The binder covers a mostly helical surface on the C-terminal domain of RuvA from Leptospira interrogans, where exposed hydrophobic side chains lie between charged ones.

Target sequence: MSGSSKESSVILTSLLQSPEEMAFSKKRETVILGLVQLGFEEKTASKEVDKVLKIFSSNDPGEIIREILKSL

Starting minibinder, 74 residues: GLRERAAAFLRIFVENDFSSDEMLNLILAFLEFVQDEDDREELLDEFEEVLDEFDGEEAKRVRRAIRRLRRELS

Modelled complex:
């Protein structure tokens, strides 16, 4: 789920998403929401989650949060 | 404070049907982050209060795991 402004790119991406990609996207958004509860701005939370995902190939929300908390 | 915010975070996981393993990993992440023993006890109290609001199997498993952890630490 990119923030792309290209309308046809967004439509195509949505049509090609697997259930697994949609489930992971929802978990990512939920983790970001939880970080906002901790006091993060949404944009900052999104950046921190994506940074961890690039470095660690983890899809476990708890591991993602652990890495973010360590960097504080 | 942090305790209330961490409990809200756990509530979001329960409301979004995360697994008991995912919830436990979140709990453990906060316990690792909060190193003071008295703060950890208060945090676990708050987590149990949140989980008590839910009747799902995953929430029950997490409650049981927390109680087991607290017995082992006492």
């Amino acid at each position: 789920m990119s923030g792309s402004s290209k309308e046809s790119s967004v439509i195509l991406t949505s049509l090609l998403q697997s259930p697994e990609e949609m489930a992971f996207s929802k978990k990512r958004e939920t983790v970001i929401l939880g970080l906002v509860q901790l006091g993060f701005e949404e944009k900052t939370a999104s950046k921190e989650v994506d940074k961890v995902l690039k470095i660690f190939s983890s899809n476990d929300p708890g591991e993602i949060i652990r890495e973010i908390l360590k960097s504080l | 404070g942090l305790r209330e915010r961490a409990a809200a975070f756990l509530r979001i996981f329960v409301e979004n049907d995360f697994s008991s393993d995912e919830m436990l990993n979140l709990i453990l992440a906060f316990l690792e982050f909060v190193q003071d023993e008295d703060d950890r006890e208060e945090l676990l109290d708050e987590f149990e209060e949140v989980l008590d609001e839910f009747d799902g199997e995953e929430a029950k498993r997490v409650r049981r795991a927390i109680r087991r952890l607290r017995r082992e630490l006492s």

All structures here are predicted, and every binding outcome is computed from them rather than measured.

The binder's first helix runs along target Thr30, Leu33, Gly34, Gln37 and Leu38. Its second lies over target Pro61, Ile65 and Leu69, with salt bridges to Lys27 and Arg66. Each step mutates the binder and is compared with the template, the best design so far.

Step 1 is p.Phe30Ile, and predicted binding is greatly improved. In the second helix, binder Phe30 touches target Leu38 and Leu69, while isoleucine keeps only Leu38. Binder Leu26 gains target Pro61, and binder Phe13 shifts from Pro61 to Gly34. The smaller side chain may let the helices settle more comfortably. This design becomes the template.

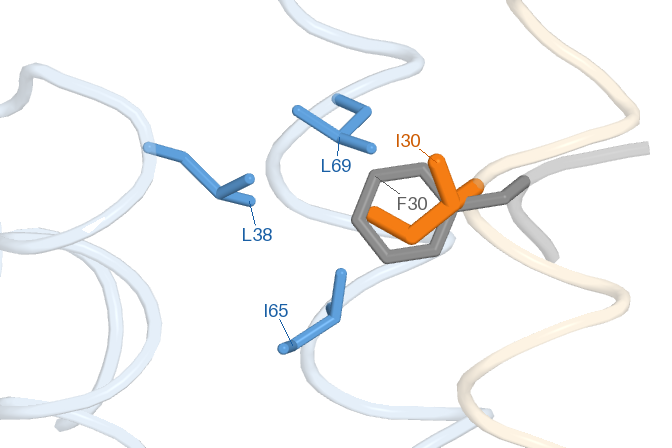
Binder p.Phe30Ile beside target Leu38, Ile65 and Leu69, with the old side chain gray, the new one orange and target residues blue. Dashes in these pictures mark polar contacts in a single prediction; only those that persist from model to model count as bonds in the text.

Step 2, p.Phe18Met, ranks far lower. Phe18, in the binder's loop, rests against target Lys27, Thr30 and Pro61. Methionine lets go of Pro61, and binder Leu26 loses target Pro61 and Gly62. In this setting, the ring may help seat the neighbouring helix. The template stays.

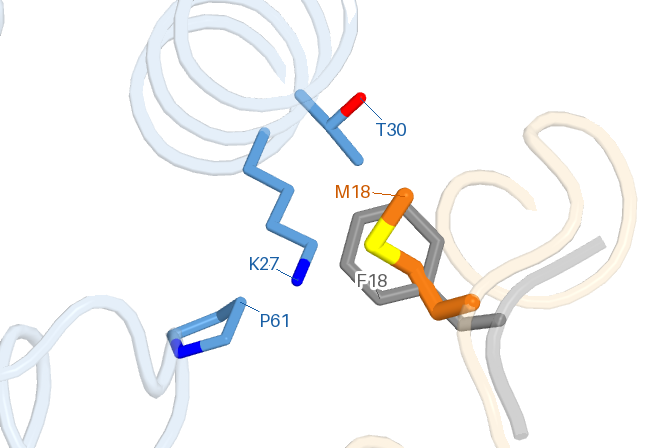
Binder p.Phe18Met with target Lys27, Thr30 and Pro61.

With p.Ala8Leu/p.Phe13Met/p.Asn16Ala in step 3, the modelled interface deteriorates sharply. In the template, these first-helix residues meet target Gln37 (position 8), Thr30, Val31 and Gly34 (position 13), and Thr30 (position 16). The variant cannot be placed reliably, so no single mutation can be blamed, and all are dropped.

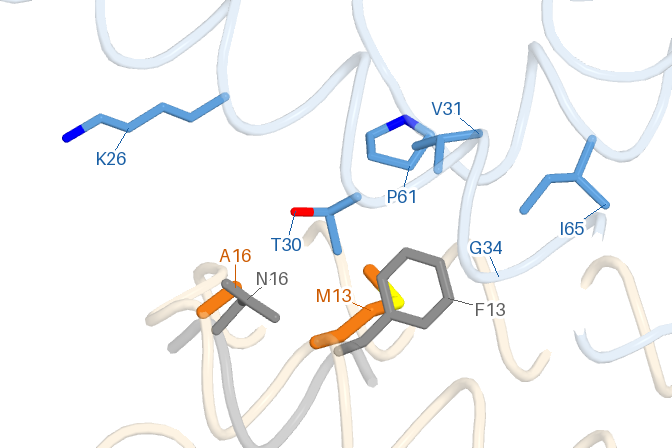
Binder p.Phe13Met/p.Asn16Ala near target Thr30, Val31 and Gly34.

Step 4, p.Glu22Tyr/p.Asn25Gln/p.Ile30Leu, is predicted to impair binding severely. Tyrosine cannot form binder Glu22's salt bridge to target Lys27. The other mutations lengthen a side chain that skims target Asp60 and reshape the one against Leu38. With the binding position uncertain, their separate effects are unknown. The template is unchanged.

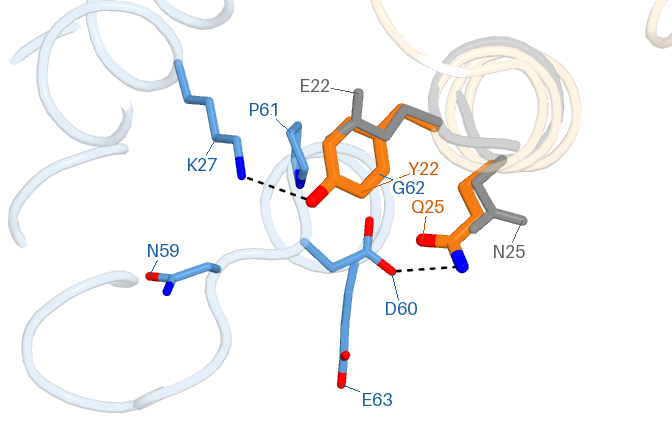
Binder p.Glu22Tyr/p.Asn25Gln near target Lys27, Asp60 and Pro61.

For p.Asn16Arg, step 5, predicted affinity is much lower. Binder Asn16 lies against target Thr30, and with arginine no dependable arrangement of the complex emerges. The longer side chain may be hard to fit among this template's neighbours, though no contacts confirm that. It is set aside.

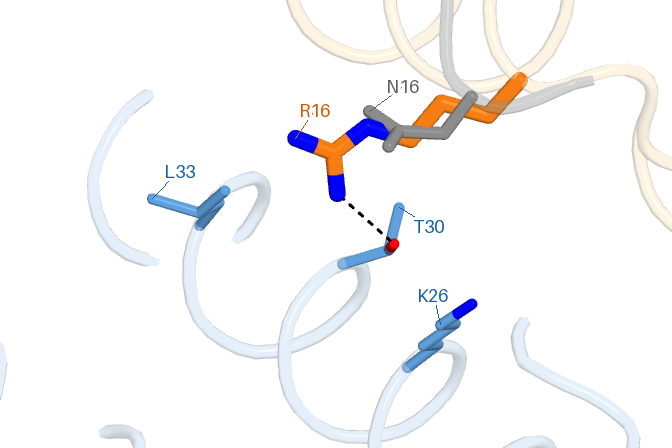
Binder p.Asn16Arg with target Lys26, Thr30 and Leu33.

Step 6 makes p.Leu26Gly, and predicted binding is heavily reduced. Binder Leu26 covers target Pro61, Gly62 and Ile65, whereas glycine only grazes Gly62. The change probably leaves a hydrophobic gap and may also destabilize the second helix. Leucine stays.

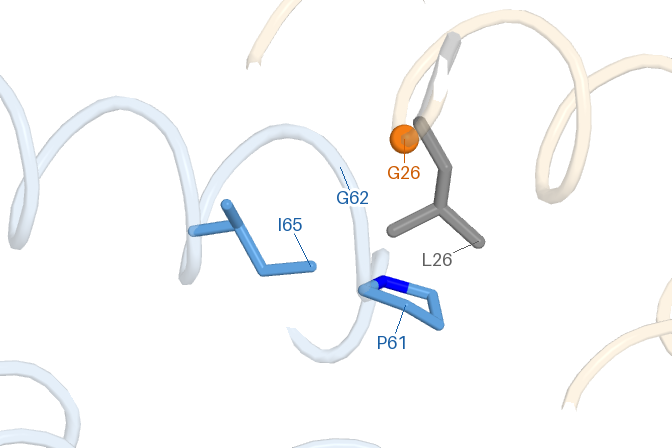
Binder p.Leu26Gly over target Pro61, Gly62 and Ile65.

In step 7, p.Glu32Lys ranks far below the template. Binder Glu32 forms a salt bridge with target Arg66, and the variant has no trustworthy placement. Replacing attraction with repulsion between positive charges is the likely cause. Glutamate is retained.

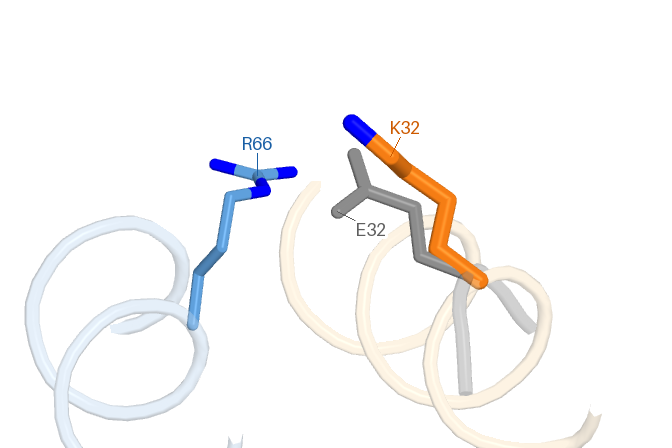
Binder p.Glu32Lys, laid onto the earlier design's pose, beside target Arg66.

Step 8 is p.Leu28Asp, which leaves predicted binding essentially unchanged. Binder Leu28 only brushes target Arg66, while aspartate forms a salt bridge with it. Since binder Glu32 already pairs with this arginine, another acid may add little. The mutation is not kept.

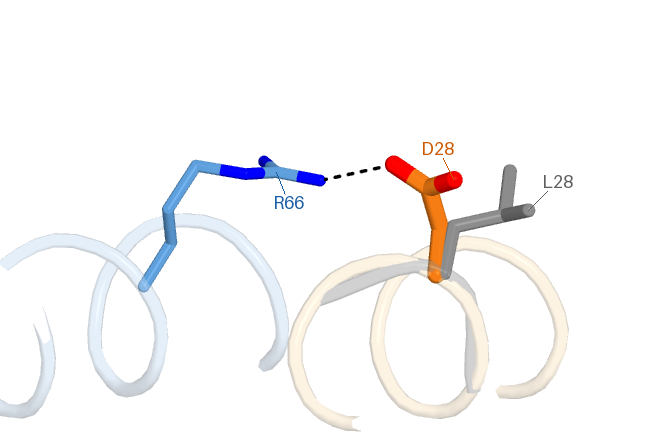
Binder p.Leu28Asp beside target Arg66.

Step 9, p.Asp21Thr, ranks about level with the template. Neither residue at this second-helix position holds a lasting contact with the target, which fits the outcome. Aspartate remains.

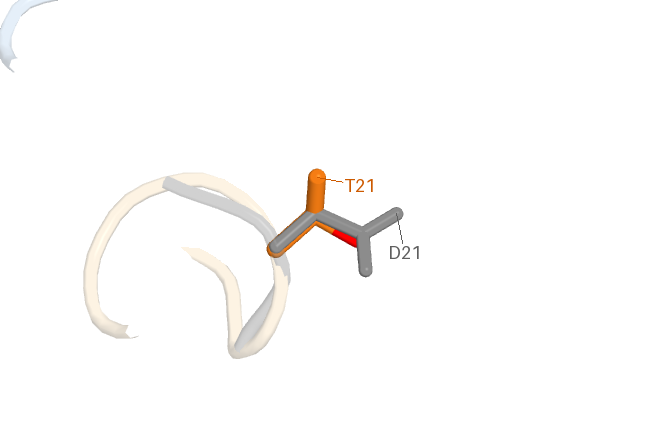
Binder p.Asp21Thr, with no target residue close enough to draw.

Under p.Asn16Glu/p.Glu22Met/p.Leu26Met, step 10, the modelled interface deteriorates greatly. The set puts an acid beside target Thr30, removes the charge paired with target Lys27, and replaces the branched leucine over target Ile65 with a flexible chain. Any of these could contribute, as the complex is too uncertain to inspect. None is adopted.

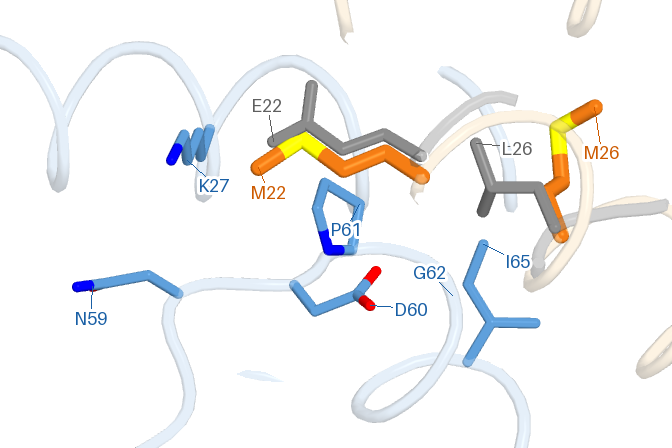
Binder p.Leu26Met/p.Glu22Met near target Lys27, Pro61 and Ile65.

Step 11 combines p.Ala8Gly/p.Ile12Val/p.Asn16Arg, and predicted affinity is higher. Binder Gly8 largely withdraws from target Gln37, while Val12 keeps isoleucine's contact with it. Binder Arg16 stays against target Thr30 and adds a backbone hydrogen bond with target Lys26. Arginine alone ranked far lower in step 5, so its smaller first-helix neighbours may make room for it here. The three mutations together enter the template.

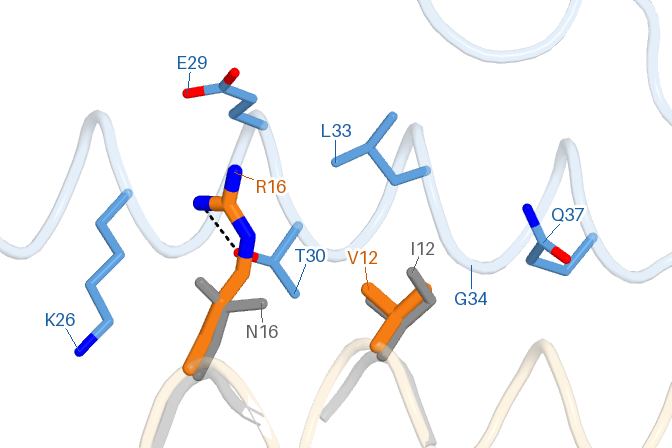
Binder p.Ile12Val/p.Asn16Arg along target Lys26, Thr30, Leu33 and Gln37.

Step 12, p.Glu22Ser/p.Leu26Ile/p.Ala29Leu, is predicted to impair binding strongly. Serine cannot replace the salt bridge to target Lys27, isoleucine changes the shape over target Ile65, and leucine adds bulk where binder Ala29 fits against target Gly62 and Arg66. Crowding is plausible, but the model finds no convincing fit to check. The template stands.

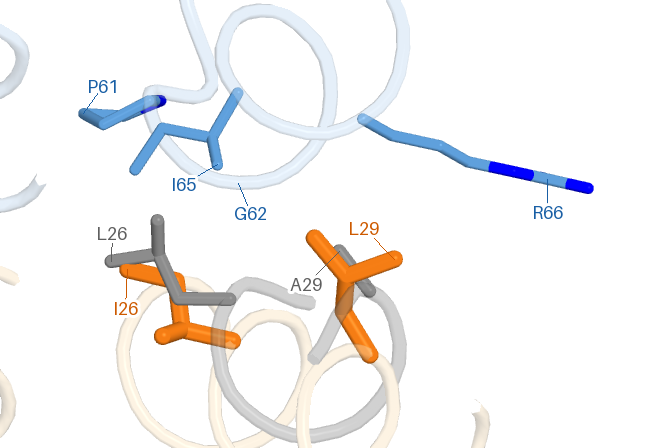
Binder p.Ala29Leu/p.Leu26Ile over target Pro61, Gly62, Ile65 and Arg66.

With p.Ile30Val/p.Leu31Phe/p.Glu48Asp in step 13, predicted binding is much reduced. Binder Ile30 now lightly touches target Leu38, Ile65 and Leu69, and valine reaches only Leu38. Binder Arg16 also loses its hydrogen bond with target Lys26. Binder positions 31 and 48 make no persistent target contact, so they could act through the fold, or valine may be too small. The set is discarded.

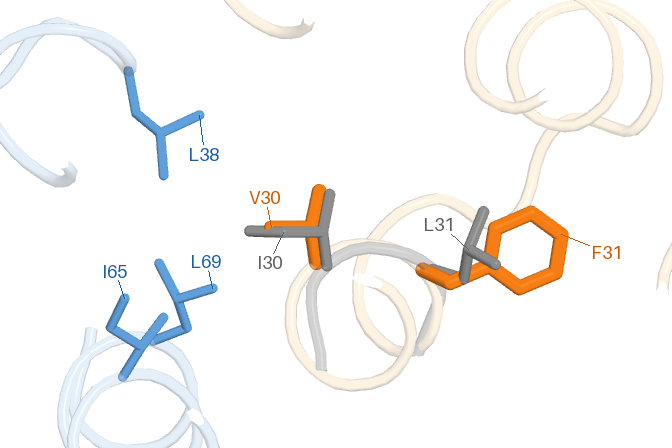
Binder p.Ile30Val/p.Leu31Phe near target Leu38, Ile65 and Leu69.

Step 14, p.Glu22Leu/p.Leu26Phe/p.Glu32Gln, ranks far lower. It removes the binder acids paired with target Lys27 and Arg66 and puts a larger ring at the position facing Pro61 and Ile65. The binder's placement becomes unreliable, perhaps from both lost attraction and crowding. The template is kept.

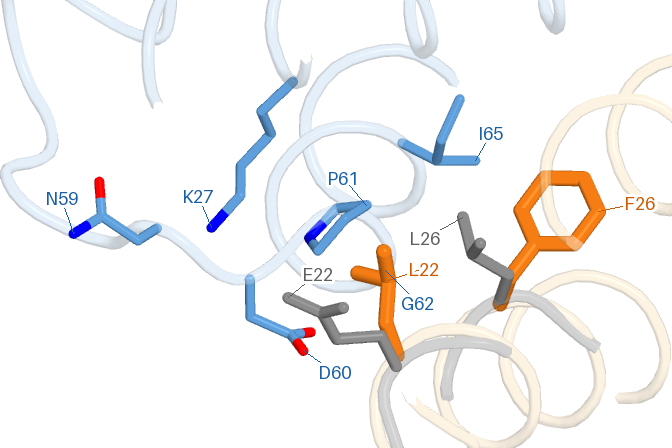
Binder p.Glu22Leu/p.Leu26Phe, laid onto the earlier design's pose, near target Lys27, Pro61 and Ile65.

Step 15 tries p.Phe18Met on the current template, and the modelled interface deteriorates markedly. Methionine keeps target Lys27 and Thr30 but trades Pro61 for Lys26. As in step 2, binder Phe13 moves onto target Pro61 while binder Leu26 loses Pro61 and Gly62, a rearrangement that seems unhelpful in this setting. Phenylalanine stays.

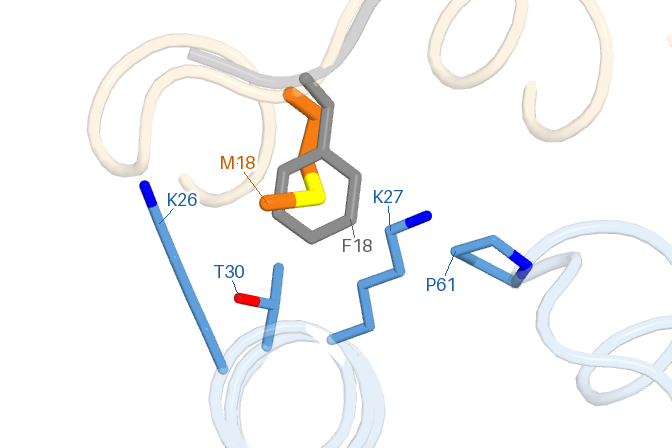
Binder p.Phe18Met with target Lys26, Lys27, Thr30 and Pro61.

In step 16, p.Phe9Thr/p.Leu26Tyr/p.Phe33Ile gives far lower predicted affinity. Binder Thr9 hydrogen-bonds to the backbone of target Gly34 but gives up the ring's contacts with Leu38 and Ile65. Binder Tyr26 retains only target Ile65, and binder Ile33 keeps target Leu69 while losing Arg66 and Lys70. The new hydrogen bond apparently cannot offset the combined loss of packing, and the template is unchanged.

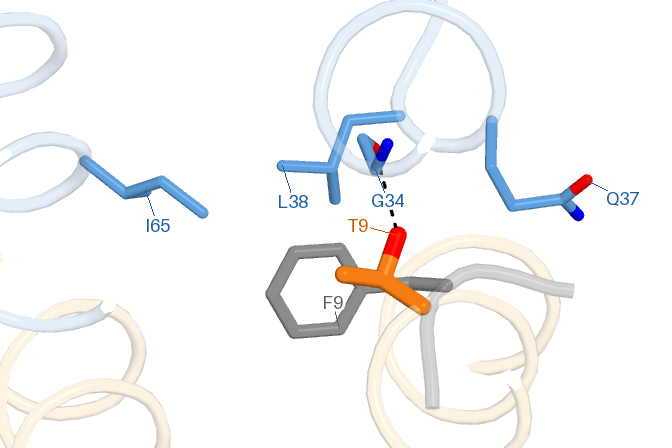
Binder p.Phe9Thr near target Gly34, Gln37, Leu38 and Ile65.

Step 17 applies p.Asp21Thr to this template, and predicted binding is sharply reduced. Binder Asp21 has no stable target partner, yet the variant cannot be positioned with confidence. Contacts do not explain the difference from step 9. Aspartate is retained.

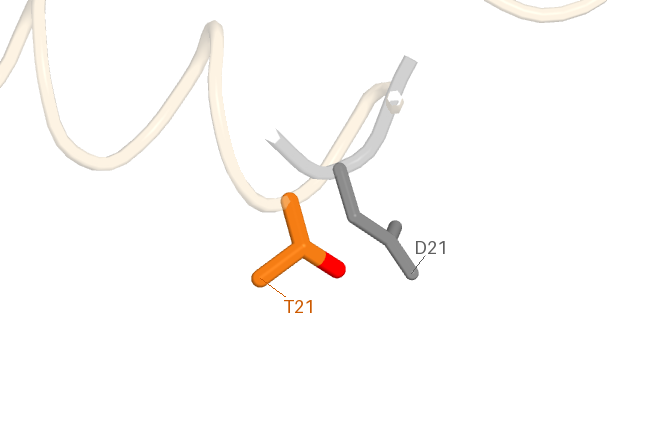
Binder p.Asp21Thr, with no target residue near enough to show.

Step 18, p.Met23Gln, ranks much lower. Binder Met23, in the second helix, makes no sustained contact with the target, and the variant's docking is uncertain. A polar replacement might disturb the binder's own packing, but the interface offers no explanation. Methionine remains.

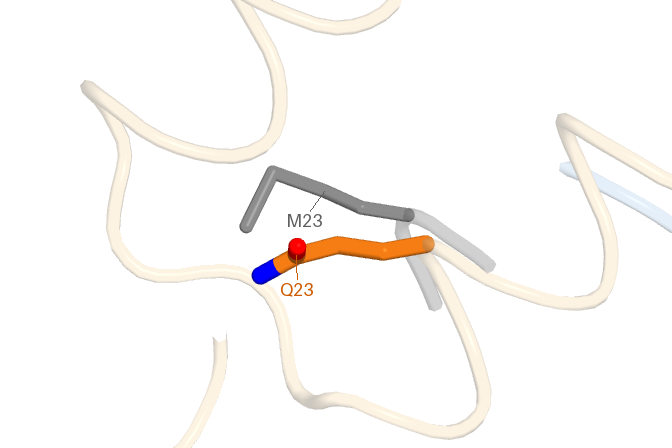
Binder p.Met23Gln, with no target residue within drawing range.

With p.Glu4Arg/p.Phe9Ala/p.Phe18Met in step 19, the modelled interface improves. Binder position 4 stays clear of the target. Binder Ala9 keeps target Gly34 and Leu38 but loses Ile65, and Met18 holds Thr30 and Pro61 while releasing Lys27. Binder Arg5, Val12 and Phe13 gain target Gln37, Leu33 and Pro61, respectively, although binder Leu26 again loses Pro61 and Gly62. Methionine alone ranked far lower on both earlier templates, so less bulk at position 9 may let the first helix accommodate it. The gain belongs to the set, which becomes the template.

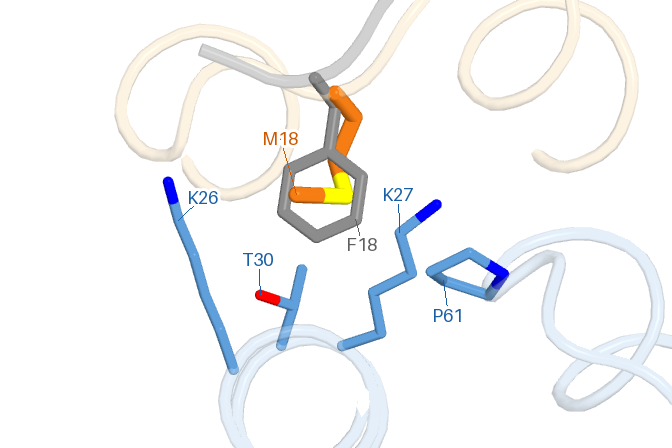
Binder p.Phe18Met with target Lys26, Lys27, Thr30 and Pro61.

The best design overall carries p.Glu4Arg/p.Ala8Gly/p.Phe9Ala/p.Ile12Val/p.Asn16Arg/p.Phe18Met/p.Phe30Ile. It ranks far above the start, and its interface is predicted with confidence.

Final sequence: GLRRRAAGALRVFVERDMSSDEMLNLILAILEFVQDEDDREELLDEFEEVLDEFDGEEAKRVRRAIRRLRRELS

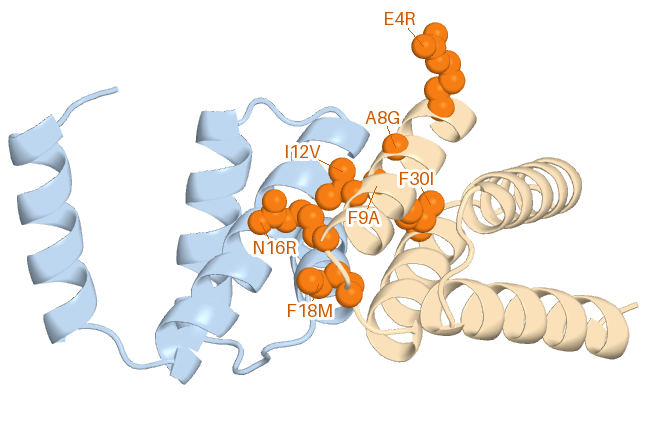
The whole final complex, with the target pale blue, the binder pale orange and side chains that differ from the start as orange spheres.

For this target, the predictions favor a hydrophobic centre with modest bulk. Binder Ile30, against target Leu38, is the only single mutation predicted to improve binding. Binder Leu26 covers target Ile65, and every design replacing it ranks far lower, although only glycine is tested alone. The best design also keeps aromatic Phe13 over target Thr30, Pro61, Gly62 and Ile65, small Ala29 against Arg66, and Phe33 against Leu69 and Lys70.

Around that centre, the predictions favor complementary polar groups. Binder Glu32 pairs with target Arg66, and binder Glu22 with Lys27, though Glu22 is only replaced in combinations. In the final model, binder Asn25 hydrogen-bonds to target Asp60, and binder Arg16 forms a salt bridge with target Glu29 and hydrogen bonds with Lys26 and Thr30.

Along target Leu33 to Leu38, the favored first helix has Arg5 followed by small Gly8, Ala9 and Val12. Binder Arg16 and Met18 are favored only with their accompanying mutations. The predictions argue against introducing either alone, emptying binder position 26, placing a positive charge at binder position 32, or assuming that residues outside the interface, such as binder Asp21 and Met23, can be changed freely.